Antibody changes at the surface of KhpA

A phenylalanine on a strand, with lysines close by on either side, marks the site studied here on the RNA-binding protein KhpA from an Armatimonadota bacterium. The binder is an antibody Fv.

Target sequence: MGYGEFVEYCVKGLVANPEAVDIEVIEEGDAYVVRIKTDPEDVGKVIGKNGRLITAIRSIVSAAAEKKGEKAFVKVLTDSDE

Starting design: VH: EVQLVESGGGLVQPGGSLRLSCAASEFTFSKYFMSWVRQAPGKGLEWVSVIYIGGETDYADSVKGRFTISRDNSKNTLYLQMNSLRAEDTGVYYCARVTATIRMYWGQGTLVTVSS VL: DIQMTQSPSSLSASVGDRVTITCQASQDVYRYLNWYQQKPGKAPKLLIFDATSLETGVPSRFSASGSGTDFTFTISSLQPEDIATYYCHQYFQLPWTFGQGTRLEIK

Backbone model:
């Protein structure tokens, strides 16, 4: 299971509108970036109270990447972001 | 040009209340997170609260239960209702436009002084 | 909560000097770290995001490196307009926290 598939699985389980979830993995410099796009009204659901959900997702992705000798980050985007 | 203008600061006694406003212009207000960050005189920066696009909120523990962040997208305005104010709440309060990737773009701040 | 500790707390340097400021996190924040500049009497301004990326319009004499717990911010050739306090800021988890700041002055 790759970074994108893992993050997609988690995010779709957290949001009210899973059909709007769009996960893209891109390269930026020396790292992979997992870009999460959702219905804007669902962004807070991905973040979770006190940021606990996004922090957990970030921790797992970063740990998995380190095991492979890679770097990976998770970013939540809105329409006004890249 | 993006602009954030804070207002509503002033002198207040401990236990009192203030409501801060932040008027936003030159960007699509409803598409950004918004945050308050404060700075005690001569001190560093302390995050206070954030409100997300969908209206969910988070608070620093030091203000939880006393402060309420809110937004009115029709007026392009962010608010901070501050109740039960303490001397430790004294400082400059900055409004910030926050991208979903947590880059902060700051207003000029409004001074709140809590003093007997 | 993640504590961010900057070193030094203040420094004086001459125009043209290379200036280095460090920031240490009390736990791993990976690359979820930004650097802000606050000139006297002004609001903070974003210089560096995601540990190493230069914000649009920021001069190339500013740079940063690091990941995990140890981060470095560098001004390659100090200019008079760089007098400010510099803050690191972690956004890995809430509460978002800032370093205590590094006040930079010209000798």
């Amino acid at each position: 299971m790759g970074y994108g598939e893992f993050v997609e699985y988690c995010v779709k389980g957290l949001v009210a509108n899973p059909e709007a979830v769009d996960i893209e993995v891109i390269e930026e410099g020396d790292a992979y970036v997992v870009r999460i796009k959702t219905d804007p009204e669902d962004v807070g659901k991905v973040i979770g109270k006190n940021g606990r959900l996004i922090t957990a997702i970030r921790s797992i992705v970063s740990a998995a990447a380190e095991k492979k000798g890679e770097k990976a980050f998770v970013k939540v985007l809105t329409d006004s972001d890249e | 040009e993006v602009q954030l203008v804070e207002s509503g600061g002033g002198l207040v006694q401990p236990g009192g209340s203030l409501r801060l406003s932040c008027a936003a212009s030159e960007f699509t207000f409803s598409k950004y997170f918004m945050s308050w960050v404060r700075q005690a005189p001569g001190k560093g920066l302390e995050w206070v609260s954030v409100i997300y696009i969908g209206g969910e909120t988070d608070y620093a523990d030091s203000v939880k239960g006393r402060f309420t962040i809110s937004r009115d997208n029709s007026k392009n305005t962010l608010y901070l209702q501050m109740n039960s104010l303490r001397a430790e709440d004294t400082g400059v309060y900055y409004c910030a436009r926050v991208t979903a990737t947590i880059r902060m773009y700051w207003g000029q701040g409004t001074l709140v002084t809590v003093s007997s | 909560d993640i504590q961010m500790t900057q070193s030094p707390s203040s420094l004086s340097a001459s125009v043209g000097d290379r200036v280095t400021i460090t920031c240490q996190a009390s736990q791993d924040v990976y690359r979820y770290l930004n650097w802000y500049q606050q000139k006297p009497g002004k609001a903070p301004k974003l210089l560096i995001f995601d540990a190493t990326s230069l914000e649009t319009g920021v001069p190339s004499r500013f740079s940063a490196s690091g990941s995990g717990t140890d981060f470095t911010f560098t001004i390659s050739s100090l200019q008079p307009e760089d007098i400010a306090t510099y803050y690191c800021h972690q956004y890995f988890q809430l509460p978002w926290t800032f370093g205590q700041g590094t006040r930079l002055e010209i000798k």

Every structure here is predicted, and every outcome is computed from those structures rather than measured. Numbering runs sequentially along each chain. Each mutant is made from, and compared with, the working design, meaning the best so far.

1. Can I order heavy-chain I53F without worrying about losing binding? Prediction: No, binding likely drops sharply. In the starting design, this CDR-H2 isoleucine rests against target P40 and T78. With phenylalanine, the complex cannot be modelled reliably, so there are no new contacts to inspect. The ring may be too bulky for the space. Isoleucine stays.

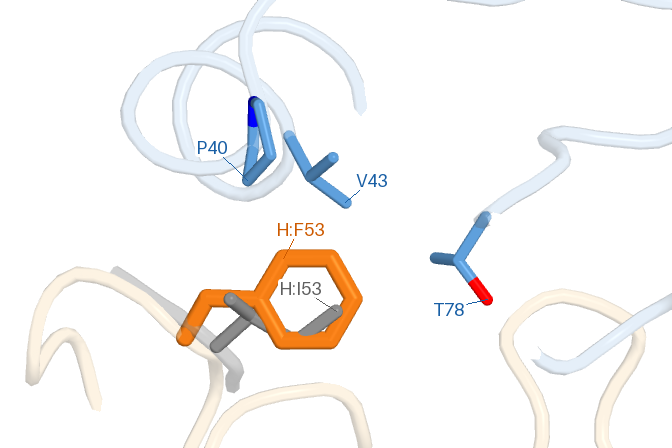
Heavy-chain I53F is shown with the old side chain in gray, the new one in orange, and target P40, V43 and T78 in blue. In every panel, a dashed line is a polar contact in that particular model; the text counts only contacts that most of the models share.

2. Does light-chain R31L compromise recognition of the target? Prediction: No, recognition improves greatly. The CDR-L1 arginine touches target F73 and forms a salt bridge with target D30, but sits near the like charge of target K71. Leucine gives up the bridge and lies against both K71 and F73. Relief of repulsion and better nonpolar packing probably outweigh the loss. The heavy chain also gains hydrogen bonds to target T78 and S80, and contact with V43. R31L enters the working design.

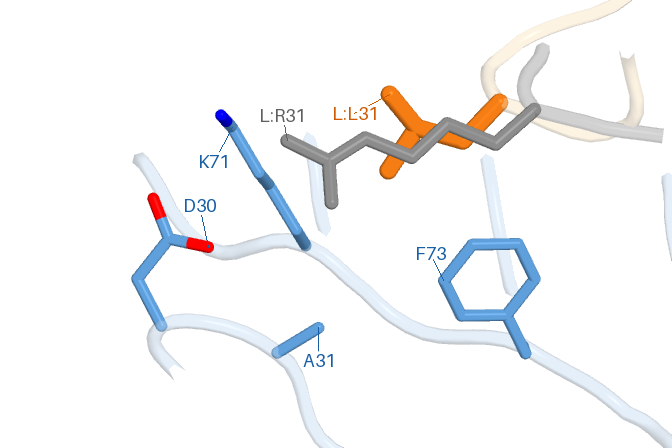
Light-chain R31L is shown with target D30, A31, K71 and F73.

3. Imagine a mutant that differs from the working design only by light-chain L31I. How would its affinity compare? Prediction: Much lower. Isoleucine keeps the contact with target F73 but loses K71, and new heavy-chain bonds to target D81 come with lost contacts at V43 and T78. Both side chains are nonpolar and equal in size, so where they branch seems to matter. Leucine stays.

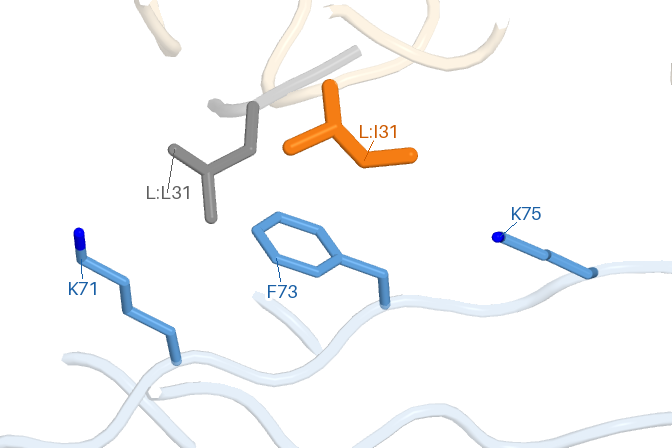
Light-chain L31I is shown with target K71, F73 and K75.

4. Is the effect of heavy-chain D58W on affinity enhancing, neutral or detrimental? Prediction: Strongly detrimental. This CDR-H2 aspartate forms a salt bridge with target K49 and a hydrogen bond to the backbone of target N50. Tryptophan leans on both residues but makes neither bond, suggesting that bulk cannot replace polar pairing at this loop. Aspartate is retained.

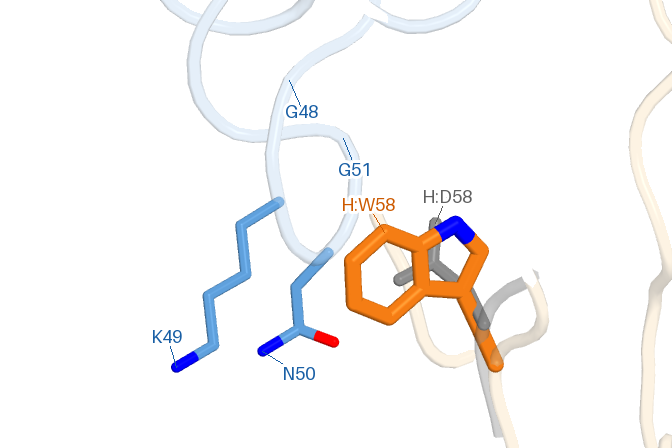
Heavy-chain D58W is shown beside target G48, K49, N50 and G51.

5. In the model, does heavy-chain T101K tighten or loosen the complex? Prediction: Neither to any clear degree. The CDR-H3 threonine lies against target K75. Lysine keeps that contact and adds a salt bridge to target E28, a gain perhaps cancelled by placing a positive charge beside K75. The change is not carried forward.

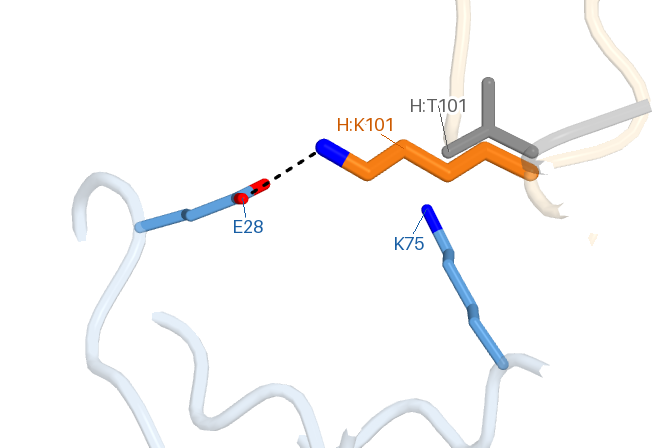
Heavy-chain T101K is shown with target E28 and K75.

6. For the light-chain D50E mutant, which way does binding move, if at all? Prediction: Steeply downward. The CDR-L2 aspartate touches target F73 and forms a salt bridge with target K75. Glutamate preserves the bridge but leaves F73, and despite some gains elsewhere, heavy-chain hydrogen bonds to target T78 and S80 disappear. Accommodating the longer acid may shift the whole binder. Aspartate stays.

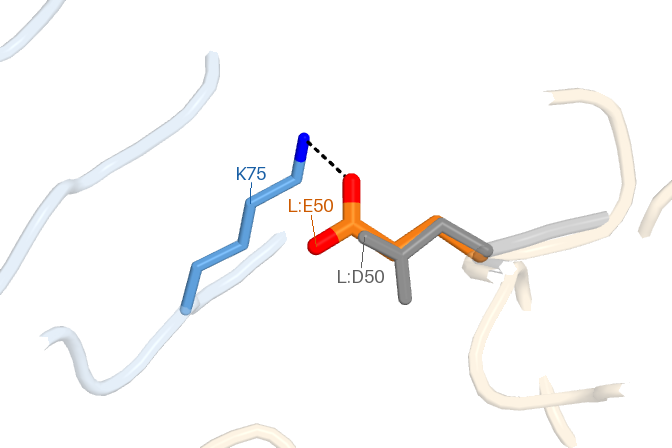
Light-chain D50E is shown at target K75, with the old binder laid onto the new pose.

7. Can I order light-chain Q93R without worrying about losing binding? Prediction: No, binding likely drops. The CDR-L3 glutamine sits against target T55, on a helix, whereas arginine only grazes it. A new salt bridge between heavy-chain R103 and target E82 does not compensate. The long, charged side chain may suit this spot poorly, and the change is dropped.

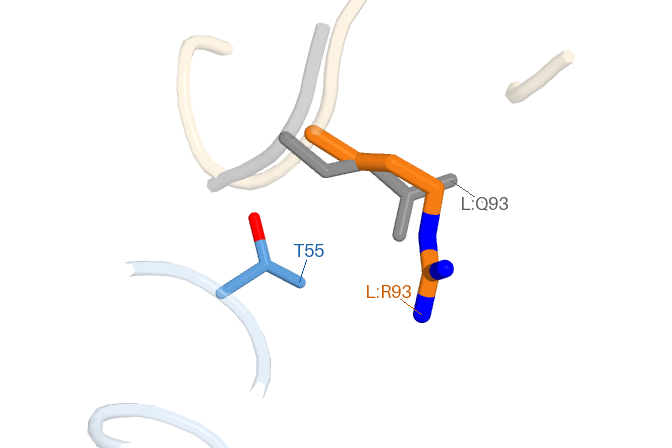
Light-chain Q93R is shown beside target T55.

8. Does light-chain Y32I compromise recognition of the target? Prediction: Yes, severely. This CDR-L1 tyrosine contacts target R58 and F73 and hydrogen-bonds to the backbone of target V74, spanning helix and strand. The mutant yields no trustworthy arrangement of the complex, plausibly because isoleucine has neither the ring nor the hydroxyl for that job. Tyrosine stays.

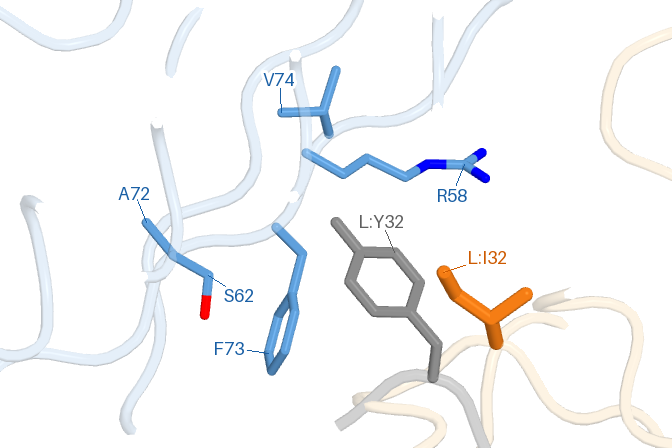
Light-chain Y32I is shown with target R58, S62, A72, F73 and V74.

9. Imagine the working design with heavy-chain Y32I as its only change. How would affinity compare? Prediction: Roughly unchanged. This CDR-H1 tyrosine rests on target S80 and hydrogen-bonds to its backbone, while isoleucine hardly reaches it. At target T78, a hydrogen bond from heavy-chain K31 is lost and a contact from heavy-chain F33 appears. The bond to S80 seems dispensable, but the change brings no advantage and is left out.

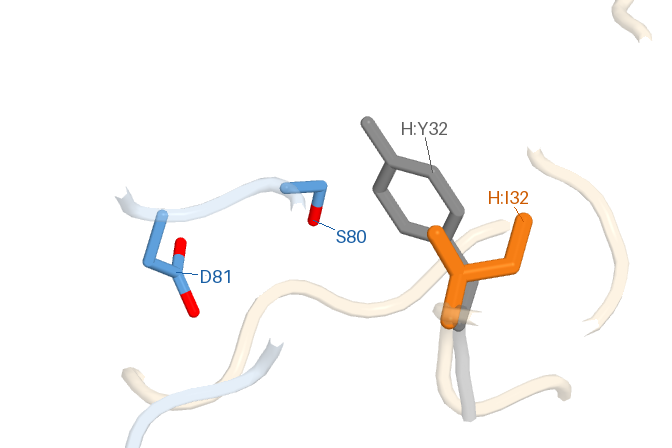
Heavy-chain Y32I is shown with target S80 and D81.

10. How should light-chain F92Y be classed for affinity: enhancing, neutral or detrimental? Prediction: Highly detrimental. The CDR-L3 phenylalanine lies along target T55, R58 and S59. Tyrosine keeps the backbone hydrogen bond to T55 but loses contact with R58, and heavy-chain interactions with target V43, T78 and S80 are lost too. The added hydroxyl may keep the ring from seating against the helix. Phenylalanine is retained.

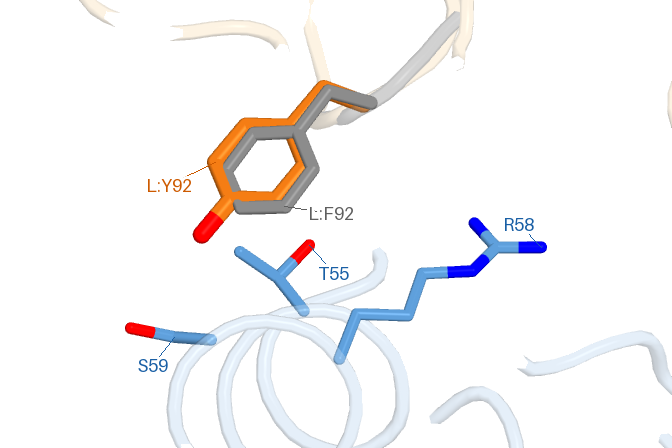
Light-chain F92Y is shown with target T55, R58 and S59.

11. Does light-chain Q93L tighten or loosen the modelled complex? Prediction: It loosens it considerably. Leucine touches target T55 just as glutamine does, so the local contacts do not explain the result. The visible losses are heavy-chain contacts with target V43, G44 and T78, which may reflect a shift in the binder's position. Glutamine stays.

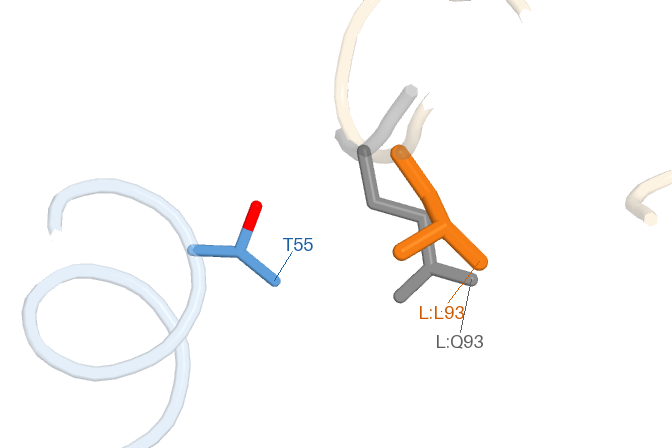
Light-chain Q93L is shown beside target T55.

12. For heavy-chain Y52W, what is the direction of any change in binding? Prediction: Downward. Either ring at this CDR-H2 position meets target I47, and no other contacts change, leaving the cause unclear. The larger tryptophan may simply fit the isoleucine less well. The working design keeps tyrosine.

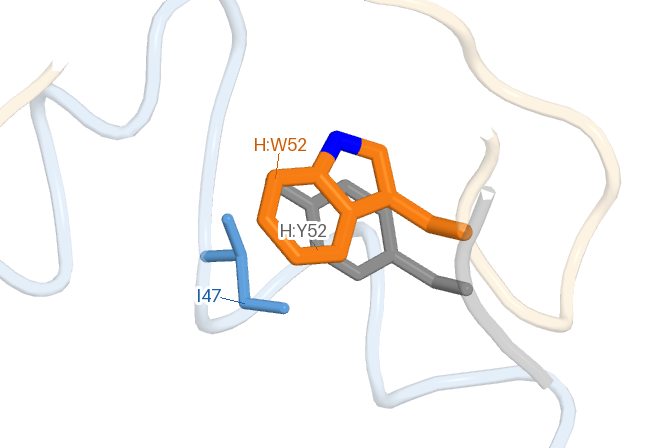
Heavy-chain Y52W is shown beside target I47.

13. Can I order heavy-chain E56D without worrying about losing binding? Prediction: Yes, binding should improve. Both acids reach from CDR-H2 to target G44. Elsewhere, heavy-chain F33 gains contact with target T78, and heavy-chain Y32 loses its hydrogen bond to target S80. These contacts offer no clear explanation, though a shorter acid may settle more easily against the helix at a glycine. E56D joins R31L in the working design.

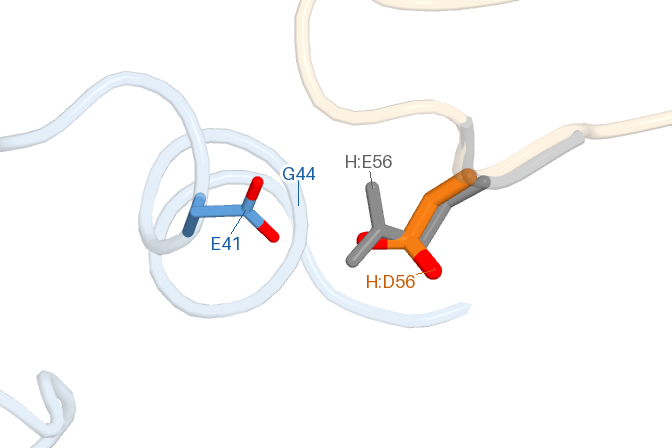
Heavy-chain E56D is shown with target E41 and G44.

14. Does heavy-chain T57R compromise recognition of the target? Prediction: No, recognition is essentially unaffected. The CDR-H2 threonine uses its backbone to hydrogen-bond to target K49, whereas arginine only brushes that lysine. The bond therefore appears to contribute little. With nothing gained, threonine stays.

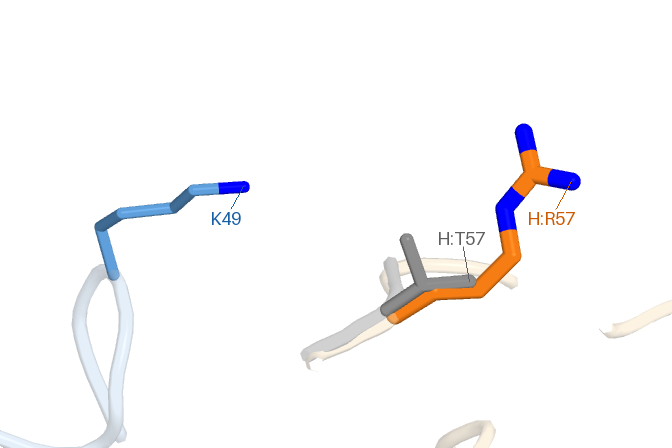
Heavy-chain T57R is shown beside target K49.

15. Imagine a mutant differing from the working design only by light-chain Q93F. How would its affinity compare? Prediction: About the same. Phenylalanine maintains the contact with target T55, while the backbone of light-chain Y91 loses a hydrogen bond to target R58. Leucine fares much worse at this position, albeit in an earlier working design, so polarity alone does not seem to decide what fits. Glutamine is kept.

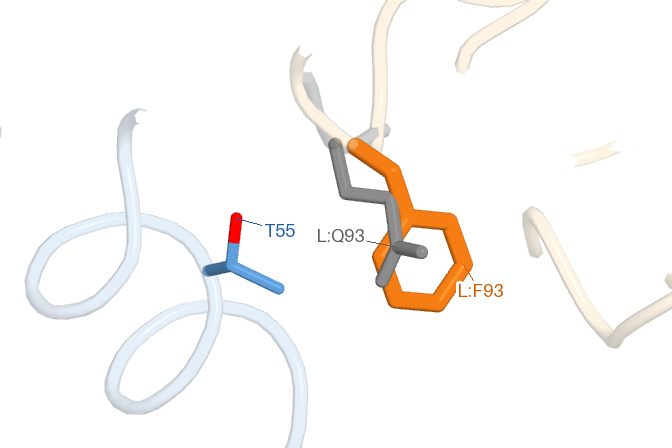
Light-chain Q93F is shown beside target T55.

16. In the model, does heavy-chain T101S tighten or loosen the complex? Prediction: It tightens it. Where threonine only rests against target K75, serine forms a hydrogen bond, and neighbouring heavy-chain A100 now touches K75 too. Removing the methyl group probably frees the hydroxyl to turn toward K75, without the like charge that T101K brings. T101S is carried forward.

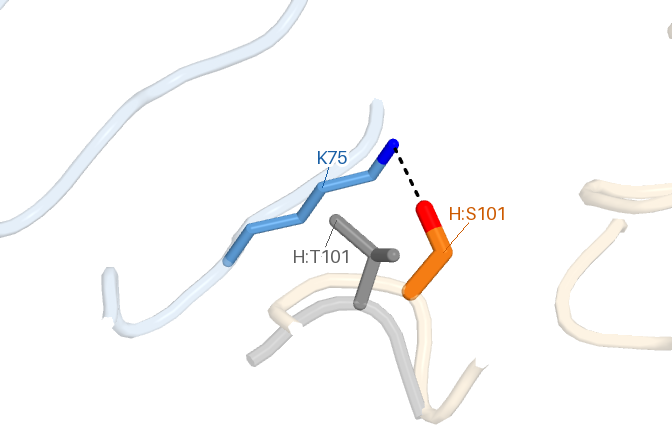
Heavy-chain T101S is shown beside target K75.

The best design overall combines light-chain R31L with heavy-chain E56D and T101S. It is predicted to bind far better than the starting design, and its interface is modelled with confidence.

Final design: VH: EVQLVESGGGLVQPGGSLRLSCAASEFTFSKYFMSWVRQAPGKGLEWVSVIYIGGDTDYADSVKGRFTISRDNSKNTLYLQMNSLRAEDTGVYYCARVTASIRMYWGQGTLVTVSS VL: DIQMTQSPSSLSASVGDRVTITCQASQDVYLYLNWYQQKPGKAPKLLIFDATSLETGVPSRFSASGSGTDFTFTISSLQPEDIATYYCHQYFQLPWTFGQGTRLEIK

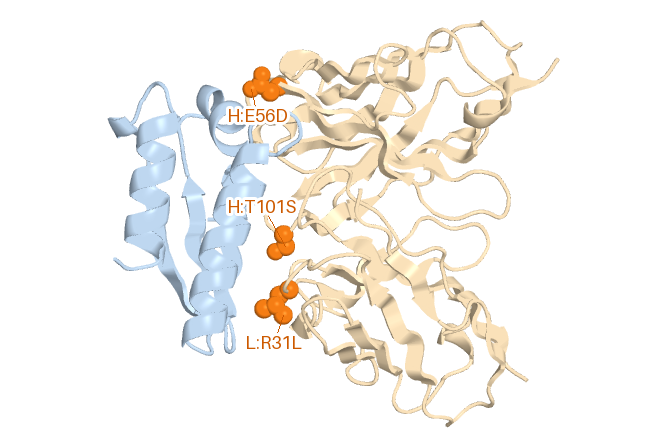
The whole final complex is shown with the target in pale blue, the binder in pale orange, and the side chains that differ from the start as orange spheres.

What does KhpA want from a binder? Along the target strand bearing K71, F73 and K75, the predictions favor leucine at light-chain 31, tyrosine at light-chain 32, a short acid at light-chain 50 and a small hydroxyl side chain at heavy-chain 101. Against the target helix bearing T55 and R58, they favor phenylalanine at light-chain 92, with glutamine or phenylalanine next to it at 93.

In CDR-H2, the predictions favor tyrosine at heavy-chain 52 against target I47, isoleucine at 53 against target P40, and aspartates at 56 and 58, facing target G44 and N50. In the final model, heavy-chain D58 keeps its hydrogen bond to N50 but no longer has the salt bridge to target K49. Heavy-chain 32 and 57 appear more forgiving, though each is tested only once.

The predictions argue against larger rings at heavy-chain 52, 53 and 58, positive charge beside target K71, and arginine or leucine at light-chain 93. They also discourage assuming that a conservative change is safe: light-chain L31I, D50E and F92Y each differ by just a branch point, a methylene or a hydroxyl, and each carries a large predicted loss in binding.